Interviewer: The target is a lasso peptide biosynthesis PqqD family chaperone from Cohnella.

Its sequence: MEAWGDTAVAIDAGCAIWRREGCLASEMRGETILFSLGSGKYYNLGVVGGRIWELLEAPRGALDLTDALTAEFDVERERCARQVDGFLRMLLREALIEVRPA

The starting antibody Fv: VH: EVKLEESGGGLVQPGGSMKLSCVASGITFVNYYMSWVRQSPEKGLEWVAEIGLEWEGGATHYAASVKGRFTISRDDSKSSVYLQMNNLRPEDTGIYYCTTEKLFGPGMSYWGQGTSLTVSS VL: DIVLTQSPASLAVSLGQRATISCRASESVKEGSDNYLNWFQQRPGQPPKLLIYAASRLKSGVPARFSGSGSGTDFSLNIHPMEEDDTAMYFCQQDYSSIYTFGGGTKLEIK

Computed backbone of the complex, before any changes:
């Protein structure tokens, strides 16, 4: 589970995504705001990004996230999959999640 | 309430330049893809340019008819998107709309009222 | 660029009847199980409004008398029953490629 997420262009479908410890989450008008205790930064994840964060309360694959989101939101599956990947890579770059082989 | 308000249109001679602006309110702008779409009687609706999310790298895409002449940009601190138009041609005449696509949402869900551009001598 | 051809260019339909507008793409706009074909309504003096996305999914707030169908290259917008407020231009649009394109439009009016 070591260095997989350091330079990834796309997150492998065979990996699980884990929250890192040290974030506080709050909700404002359906949008999730994260505060990283380590960096002192705030992140507005929005409504759907907030839902992704909620789903990551337990480790999940990118495909599982895409399945859940397309069942709940008005978004095409392949578009959703690409946007999930981009969103997760942002979270990884910000050290809010880590990626491990399943 | 989501509101998109375009400005900067007007009359310009062929070969001239113009910059359009669009200010958004009522959205979390950093999570929205922004596009310009133009409309004329001759060509109907024509997508012009798109700019992606800043934290995704801000990738831009252009219609072939404007590539190399137009530049889309965004300033998230001002909730604004811009279209710099150079070397304007009569066929660029039309109403220019600012439109949005929400991250994880259906495309082009919100539209402004448009700003008119006329390229004529 | 993906060319979208709409037919008919103009259509007059009696109140309460069915209007059907077709859109054909020059190449497939399908990826996986999803079709990247959208429908817009433009009433006189207004900007376009999204009605249908992903070929058949109704945008929230759009009346159920609007429906979309089709796959791959051939798509249809259906309006049933036709109401006076449906007098407008209708456009299909693809967002399959990063170079988006619109159909030429269909003028729909009450007969």
């Amino acid at each position: 589970m070591e260095a997989w997420g350091d330079t990834a262009v796309a997150i492998d479908a065979g990996c699980a995504i884990w929250r890192r410890e040290g974030c506080l989450a709050s909700e404002m008008r359906g949008e999730t705001i994260l505060f990283s205790l380590g960096s002192g930064k705030y992140y507005n994840l929005g409504v759907v990004g907030g839902r992704i964060w909620e789903l990551l309360e337990a480790p999940r694959g990118a495909l599982d996230l895409t399945d859940a989101l397309t069942a709940e939101f008005d978004v095409e599956r392949e578009r959703c999959a690409r946007q999930v990947d981009g969103f997760l890579r942002m979270l990884l770059r910000e050290a809010l999640i880590e990626v491990r082989p399943a | 309430e989501v509101k998109l308000e375009e400005s900067g249109g007007g009359l310009v001679q062929p070969g001239g330049s113009m910059k359009l602006s669009c200010v958004a309110s009522g959205i979390t702008f950093v999570n929205y893809y922004m596009s310009w779409v133009r409309q004329s009687p001759e060509k109907g609706l024509e997508w012009v340019a798109e700019i992606g999310l800043e934290w995704e790298g801000g990738a831009t895409h252009y219609a072939a008819s404007v590539k190399g002449r137009f530049t889309i940009s965004r300033d998230d601190s001002k909730s604004s998107v811009y279209l710099q138009m150079n070397n304007l041609r009569p066929e660029d005449t039309g109403i220019y709309y600012c439109t949005t696509e929400k991250l994880f949402g259906p495309g082009m869900s919100y539209w402004g009222q448009g700003t008119s551009l006329t390229v004529s001598s | 660029d993906i060319v979208l051809t709409q037919s008919p260019a103009s259509l007059a339909v009696s109140l309460g009847q069915r209007a059907t507008i077709s859109c054909r793409a020059s190449e497939s706009v399908k990826e996986g199980s999803d079709n990247y074909l959208n429908w817009f309504q433009q009433r006189p003096g207004q900007p376009p409004k999204l009605l249908i996305y992903a070929a058949s999914r109704l945008k929230s707030g759009v009346p159920a008398r609007f429906s979309g169908s089709g796959s791959g290259t051939d798509f249809s917008l259906n309006i049933h029953p036709m109401e006076e407020d449906d007098t407008a231009m209708y456009f299909c649009q693809q967002d399959y490629s990063s170079i988006y394109t619109f159909g030429g439009g269909t003028k729909l009016e009450i007969k």

What is the site like?

Designer: It combines nonpolar helix residues, including Val48, Ile52, Phe87 and Met90, with a charged stretch from Asp74 to Arg79. Every structure and binding effect here is computed rather than measured. Antibody residues carry a VH or VL label, and numbering runs sequentially along each chain.

Interviewer: What does VH L103R do in CDR-H3?

Designer: It is predicted to diminish binding. VH Leu103 rests against the target's Gln83, whereas arginine cannot be placed reliably. A long, charged side chain may suit this spot poorly. The starting design remains the parent, meaning the best design so far.

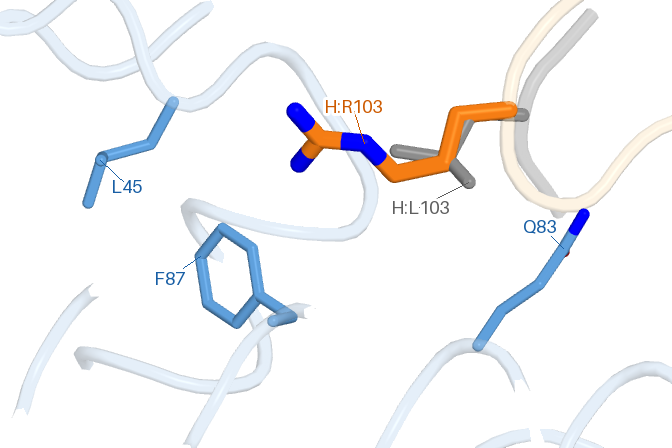
VH L103R is shown with target Leu45, Gln83 and Phe87, with the old side chain gray, the new one orange and target residues blue. Each close-up shows one of several predicted models, with close polar atoms joined by dashes; a bond that most other predictions lack is treated as absent in the text.

Interviewer: And VL R57K, in CDR-L2?

Designer: It ranks about level with the parent, which stays. Arginine hydrogen-bonds to the backbone of target Val75, while lysine finds no lasting partner, so that bond seems to contribute little.

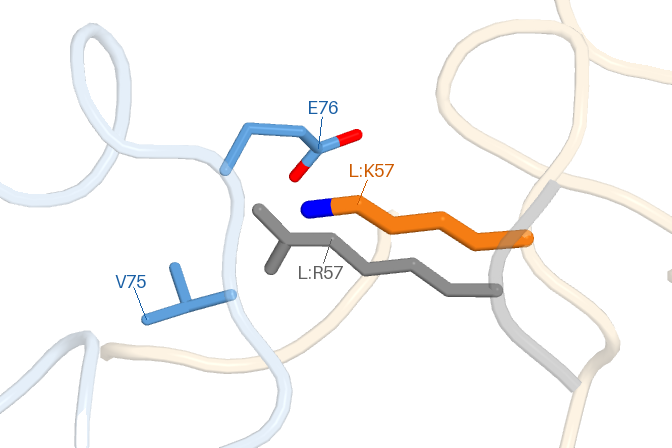
VL R57K appears with target Val75 and Glu76.

Interviewer: What about VH E56D, in CDR-H2?

Designer: Affinity is expected to stay much the same, so glutamate remains. It only grazes target Gly86, and the shorter aspartate only grazes Gly86 and Arg89. Neither acid appears closely engaged in this parent.

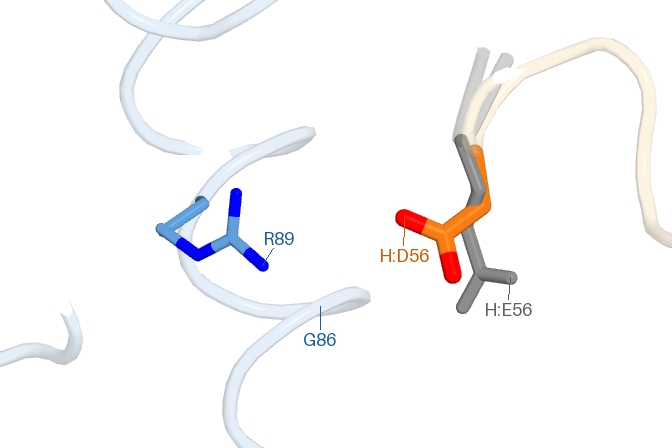
VH E56D is drawn with target Gly86 and Arg89.

Interviewer: How does VL A54L fare in CDR-L2?

Designer: This variant is predicted to bind more weakly and is set aside. Alanine sits against target Glu76, but leucine's position is uncertain. There may be too little room for a larger nonpolar group beside that acidic loop.

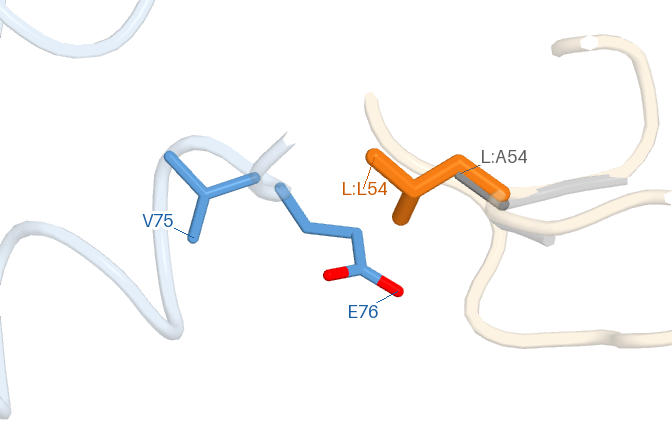
VL A54L is laid onto the parent's pose, with target Val75 and Glu76.

Interviewer: What happens with VH P106Y, in CDR-H3?

Designer: It ranks lower, so proline stays. Proline lies against target Asp74, and tyrosine has no well-defined placement. Proline's compact ring may both fit the surface and restrain the loop's shape.

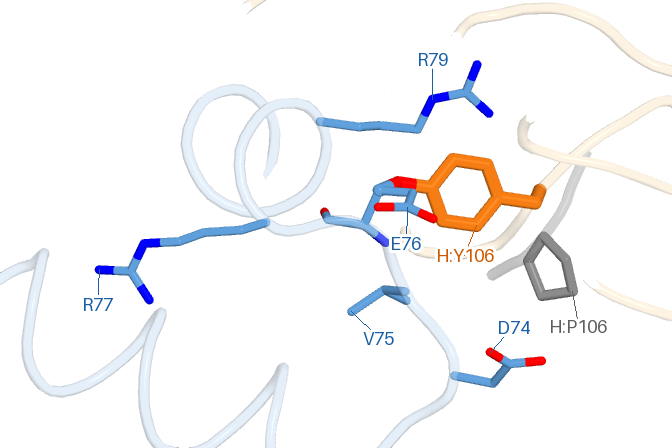
VH P106Y is shown with target Asp74, Val75, Glu76, Arg77 and Arg79.

Interviewer: And VL N38T, in CDR-L1?

Designer: Predicted binding is essentially unchanged, and the parent stands. Asparagine brushes target Glu76, while threonine makes no consistent contact. Elsewhere, VL Tyr53 gains packing against target Val75 and Glu76, but VL Asp34 comes near the like-charged target Glu78. Those changes may offset each other.

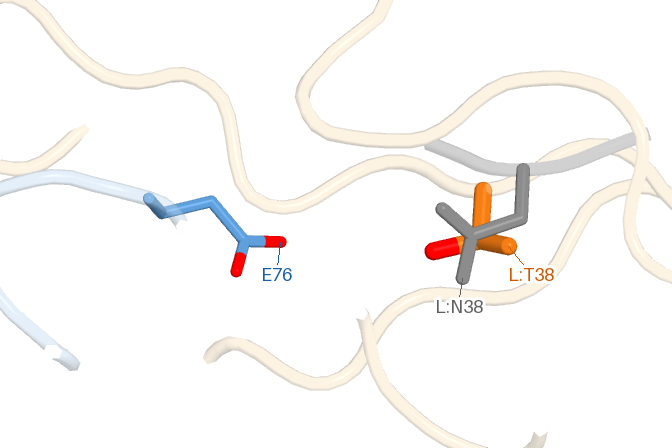
VL N38T appears with target Glu76.

Interviewer: What does VH W55M do in CDR-H2?

Designer: It is predicted to boost binding greatly, and this variant becomes the parent. Methionine keeps tryptophan's contacts with target Phe87 and Met90, along with the backbone hydrogen bond to Arg93, and also reaches Leu45. A flexible nonpolar chain probably follows this patch better than a rigid ring.

CDR-H1 adjusts too, which may contribute. VH Thr28 trades its hydrogen bond to target Glu31 for packing against Val47, while VH Asn31 gains contact with target Gly46 and a hydrogen bond to Val47's backbone.

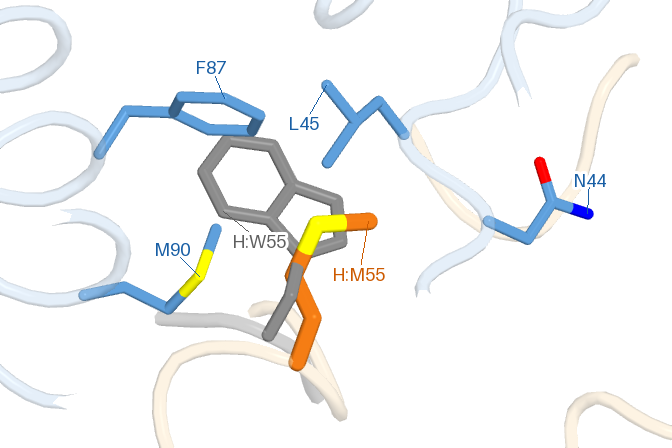
VH W55M is shown with target Asn44, Leu45, Phe87 and Met90, with the old binder laid onto the new pose.

Interviewer: How about the framework substitution VL Y53L?

Designer: It is expected to reduce affinity, so tyrosine stays. The ring lies against target Asp74, which leucine hardly reaches. Hydrogen bonds to the target backbone also disappear, from VH Asn31 to Gly49 and from VL Tyr36 to Glu78. Tyrosine's reach may help seat the wider interface.

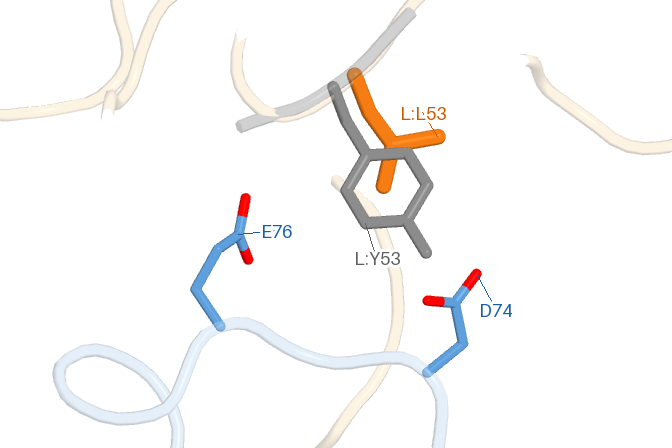
VL Y53L is drawn with target Asp74 and Glu76.

Interviewer: And VH F104L, in CDR-H3?

Designer: This variant is predicted to bind more tightly and is carried forward. Phenylalanine nestles among target Val48, Ile52, Leu69, Phe73, Cys80, Gln83 and Val84. Leucine retains Val48, Leu69, Phe73 and Cys80, plus the backbone hydrogen bond to Gln83, while VH Asn31 loses its bond to target Gly49. The contacts alone don't explain the gain, though leucine may fit this hydrophobic pocket with less strain.

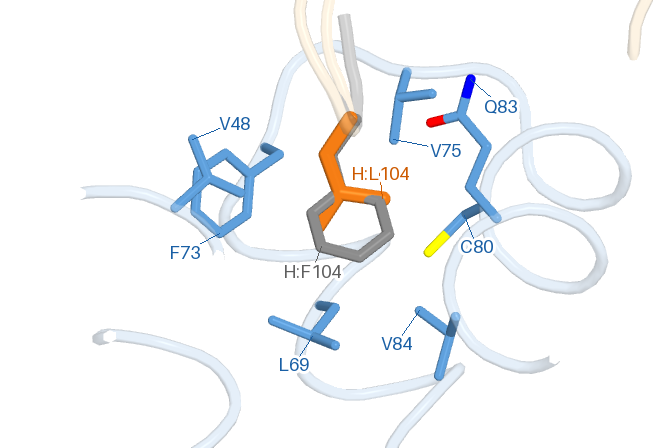
VH F104L appears among target Val48, Leu69, Phe73, Cys80, Gln83 and Val84.

Interviewer: What comes of VH L103T, next door?

Designer: It ranks far lower and is dropped. In this parent, VH Leu103 touches target Val48, Gln83 and Phe87, whereas threonine has no dependable placement. A shorter, more polar side chain probably covers that largely nonpolar surface poorly.

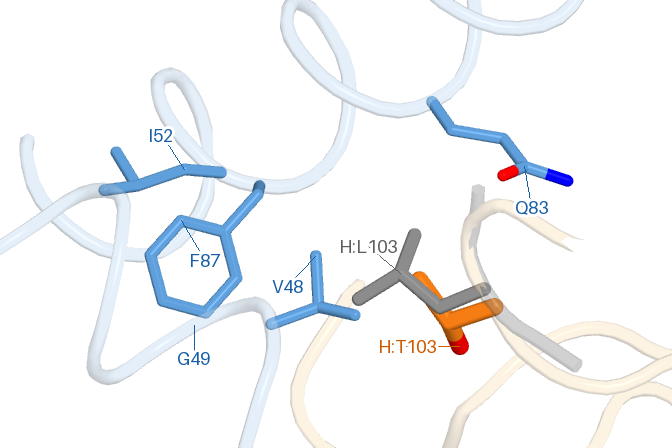
VH L103T is shown with target Val48, Ile52, Gln83 and Phe87.

Interviewer: What about VL Y36L, in CDR-L1?

Designer: Little change in affinity is expected, and the parent is retained. Leucine preserves the packing against target Glu76 but cannot make tyrosine's hydrogen bonds to the backbone of Glu78 and Arg79. Those bonds appear dispensable, perhaps because water can replace them.

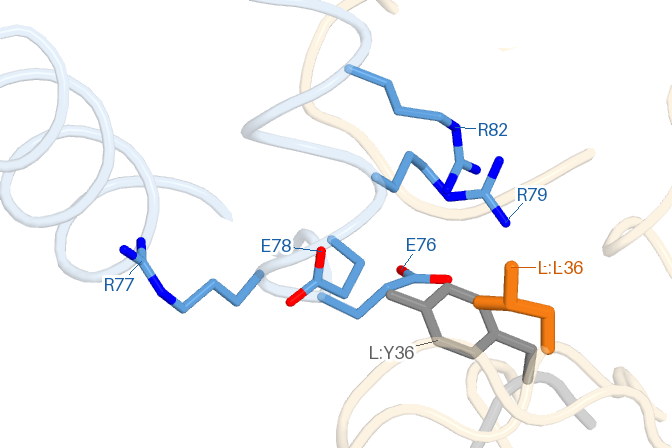
VL Y36L is drawn with target Glu76, Arg77, Glu78, Arg79 and Arg82.

Interviewer: How does VH T28S fare in CDR-H1?

Designer: It is expected to enhance affinity and joins the parent. Threonine simply rests against target Glu31. Serine keeps that contact, touches Val47, and hydrogen-bonds to both Glu31 and Val47's backbone. Nearby, VH Val30 meets target Asn44, and VH Asn31 regains its bond to the backbone of target Gly49. Removing a methyl group may let the hydroxyl and its loop settle closer.

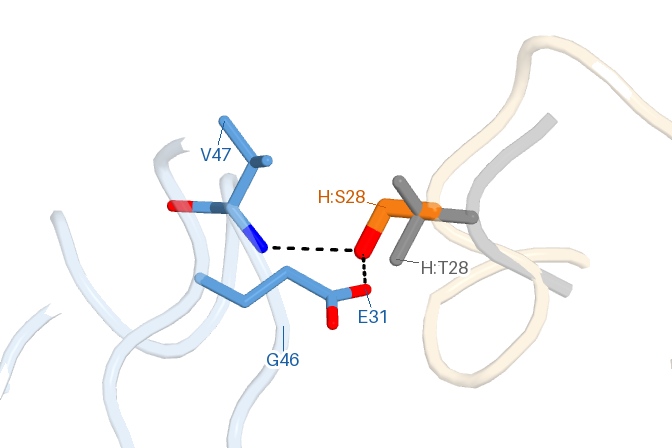
VH T28S appears with target Glu31, Gly46 and Val47.

Interviewer: And VL Y100I, in CDR-L3?

Designer: It ranks about the same and is not adopted. Tyrosine touches target Met1, while isoleucine has no persistent contact. Chain ends are often mobile, which may make that interaction worth little.

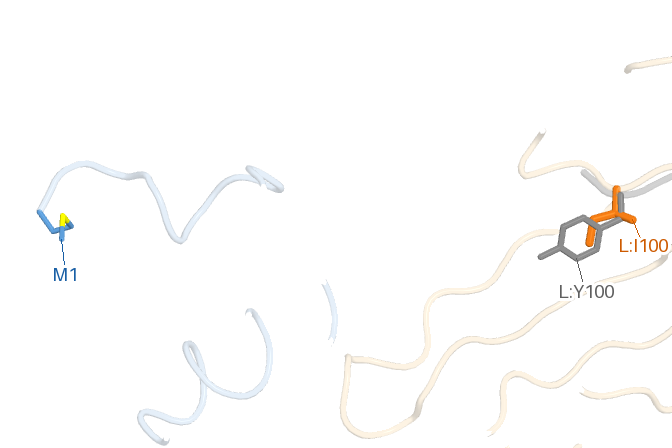
VL Y100I is shown with target Met1.

Interviewer: What does VH S28L do?

Designer: It is predicted to diminish binding sharply, so serine stays. Leucine still touches target Glu31, but loses serine's hydrogen bonds and the packing against Val47. A new hydrogen bond from VL Tyr53 to target Asp74 does not make up the difference. Together with threonine's result, this suggests that both small size and a hydroxyl matter here.

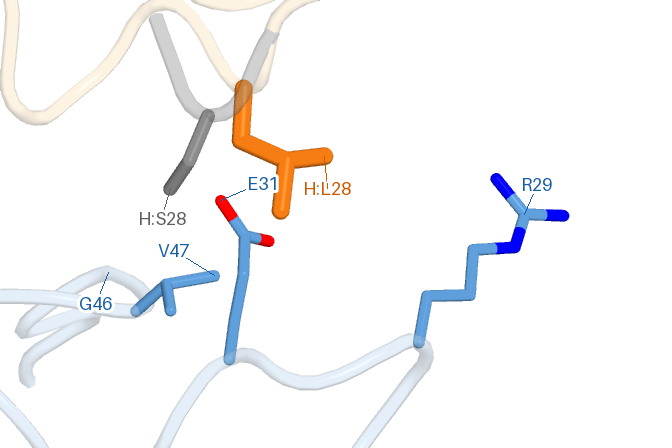
VH S28L is drawn with target Arg29, Glu31, Gly46 and Val47.

Interviewer: How about VH Y33R, also in CDR-H1?

Designer: The variant is predicted to bind more weakly and is discarded. Tyrosine leans on target Gln83, whereas arginine makes no stable contact, and VH Glu56 loses its packing against target Met90. The flat ring probably supplies a surface that a flexible, charged chain cannot.

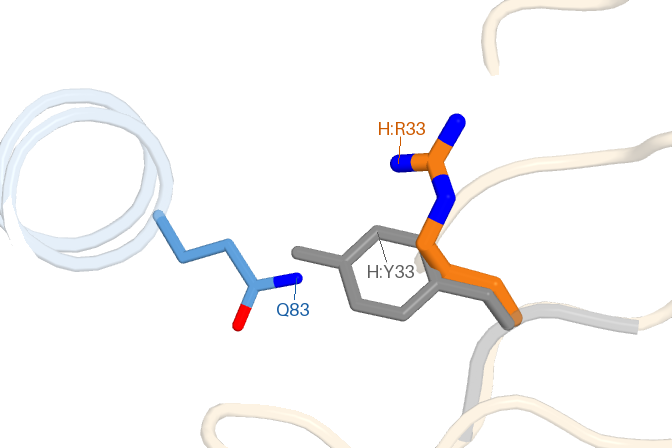
VH Y33R appears with target Gln83.

Interviewer: Back in CDR-H3, what happens with VH L103F?

Designer: It ranks alongside the parent, so leucine remains. Phenylalanine keeps the contacts with target Val48, Gln83 and Phe87 and adds Ile52. The site seems to accept a larger hydrophobic group without rewarding it.

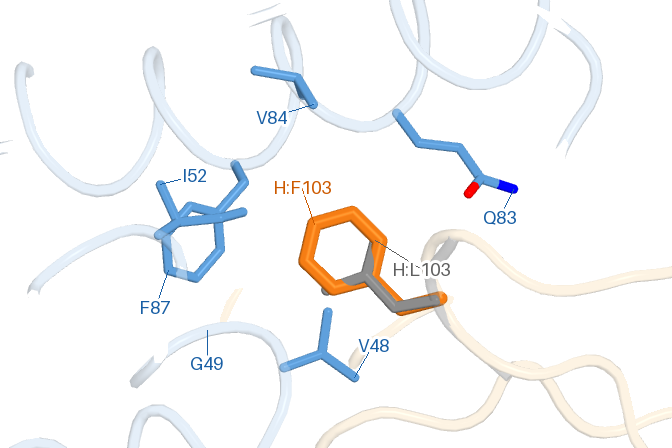
VH L103F is shown with target Val48, Ile52, Gln83, Val84 and Phe87.

Interviewer: And VH L103M?

Designer: It is predicted to bind about as tightly, leaving the parent in place. Methionine covers target Val48, Gln83 and Phe87 as leucine does, although VH Pro106 loses contact with target Asp74. Similar nonpolar coverage probably explains the similar result.

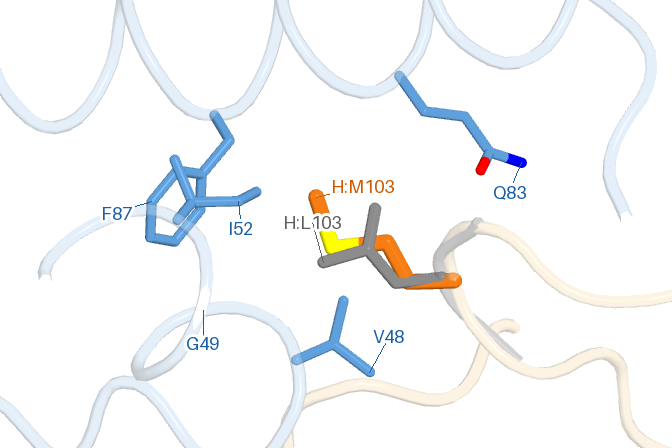
VH L103M is drawn with target Val48, Ile52, Gln83 and Phe87.

Interviewer: What about VH L103P?

Designer: It is expected to reduce affinity greatly and is not kept. Of leucine's target partners, proline retains only Val48, and the binding pose moves. VH Leu104 gains packing against target Val75 and Gln83, and VL Tyr36 bonds to the backbone of target Glu78. However, VH Ser28 loses its packing against target Glu31 and Val47 and its bond to Val47's backbone. Proline may bend CDR-H3 enough to disturb the neighboring loop.

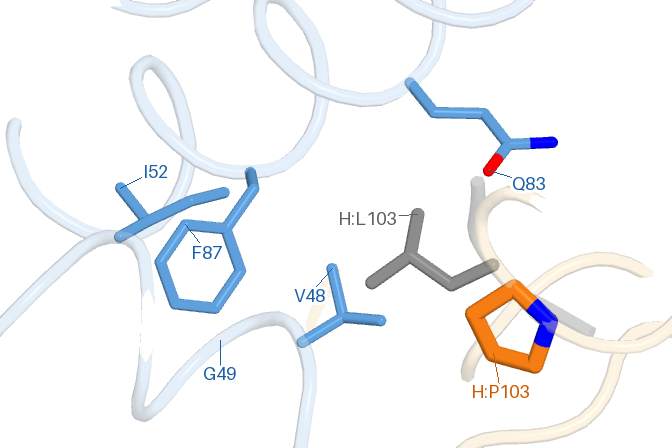
VH L103P appears with target Val48, Gly49, Ile52, Gln83 and Phe87.

Interviewer: Which design ranks highest overall?

Designer: The one carrying VH W55M, VH F104L and VH T28S. It ranks far higher than the start, and its interface is predicted with confidence.

Its sequence: VH: EVKLEESGGGLVQPGGSMKLSCVASGISFVNYYMSWVRQSPEKGLEWVAEIGLEMEGGATHYAASVKGRFTISRDDSKSSVYLQMNNLRPEDTGIYYCTTEKLLGPGMSYWGQGTSLTVSS VL: DIVLTQSPASLAVSLGQRATISCRASESVKEGSDNYLNWFQQRPGQPPKLLIYAASRLKSGVPARFSGSGSGTDFSLNIHPMEEDDTAMYFCQQDYSSIYTFGGGTKLEIK

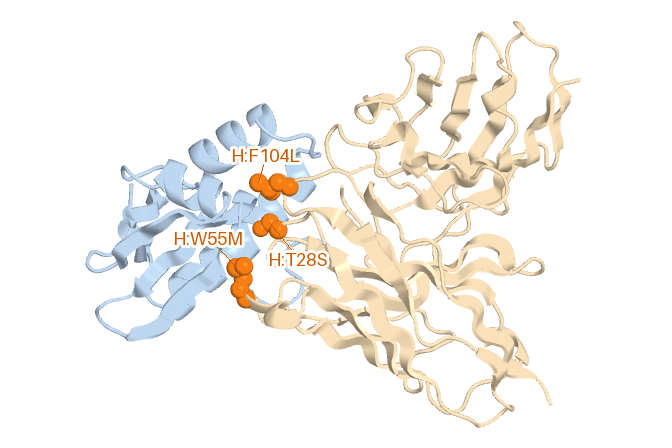
The whole final complex shows the target in pale blue and the binder in pale orange, with side chains that differ from the start as orange spheres.

Interviewer: So what does this target want from a binder?

Designer: The predictions favor well-fitted nonpolar side chains over sheer bulk. That means methionine at VH 55 against target Leu45, Phe87 and Met90, and leucine at VH 104 in the pocket around target Val48, Leu69, Phe73 and Cys80. In the final model, that leucine reaches Ile52 and Val84 as well. VH 103 calls for a substantial hydrophobic residue: leucine, methionine and phenylalanine rank alike, while arginine and especially threonine or proline are best avoided.

Beside target Glu31 and Val47, they favor a small hydrogen-bonding residue at VH 28, with serine ahead of threonine and far ahead of leucine. VH Asn31 bonds to the nearby target backbone, and VH Glu101 and VL Asp95 form salt bridges with target Arg79, though no variant tests these positions.

Elsewhere, the predictions favor keeping the rings of VH Tyr33 and VL Tyr53, and avoiding bulky replacements for VL Ala54 and VH Pro106 against the target's acidic loop. The hydrogen bonds from VL Tyr36 and VL Arg57 appear to matter less than these close fits.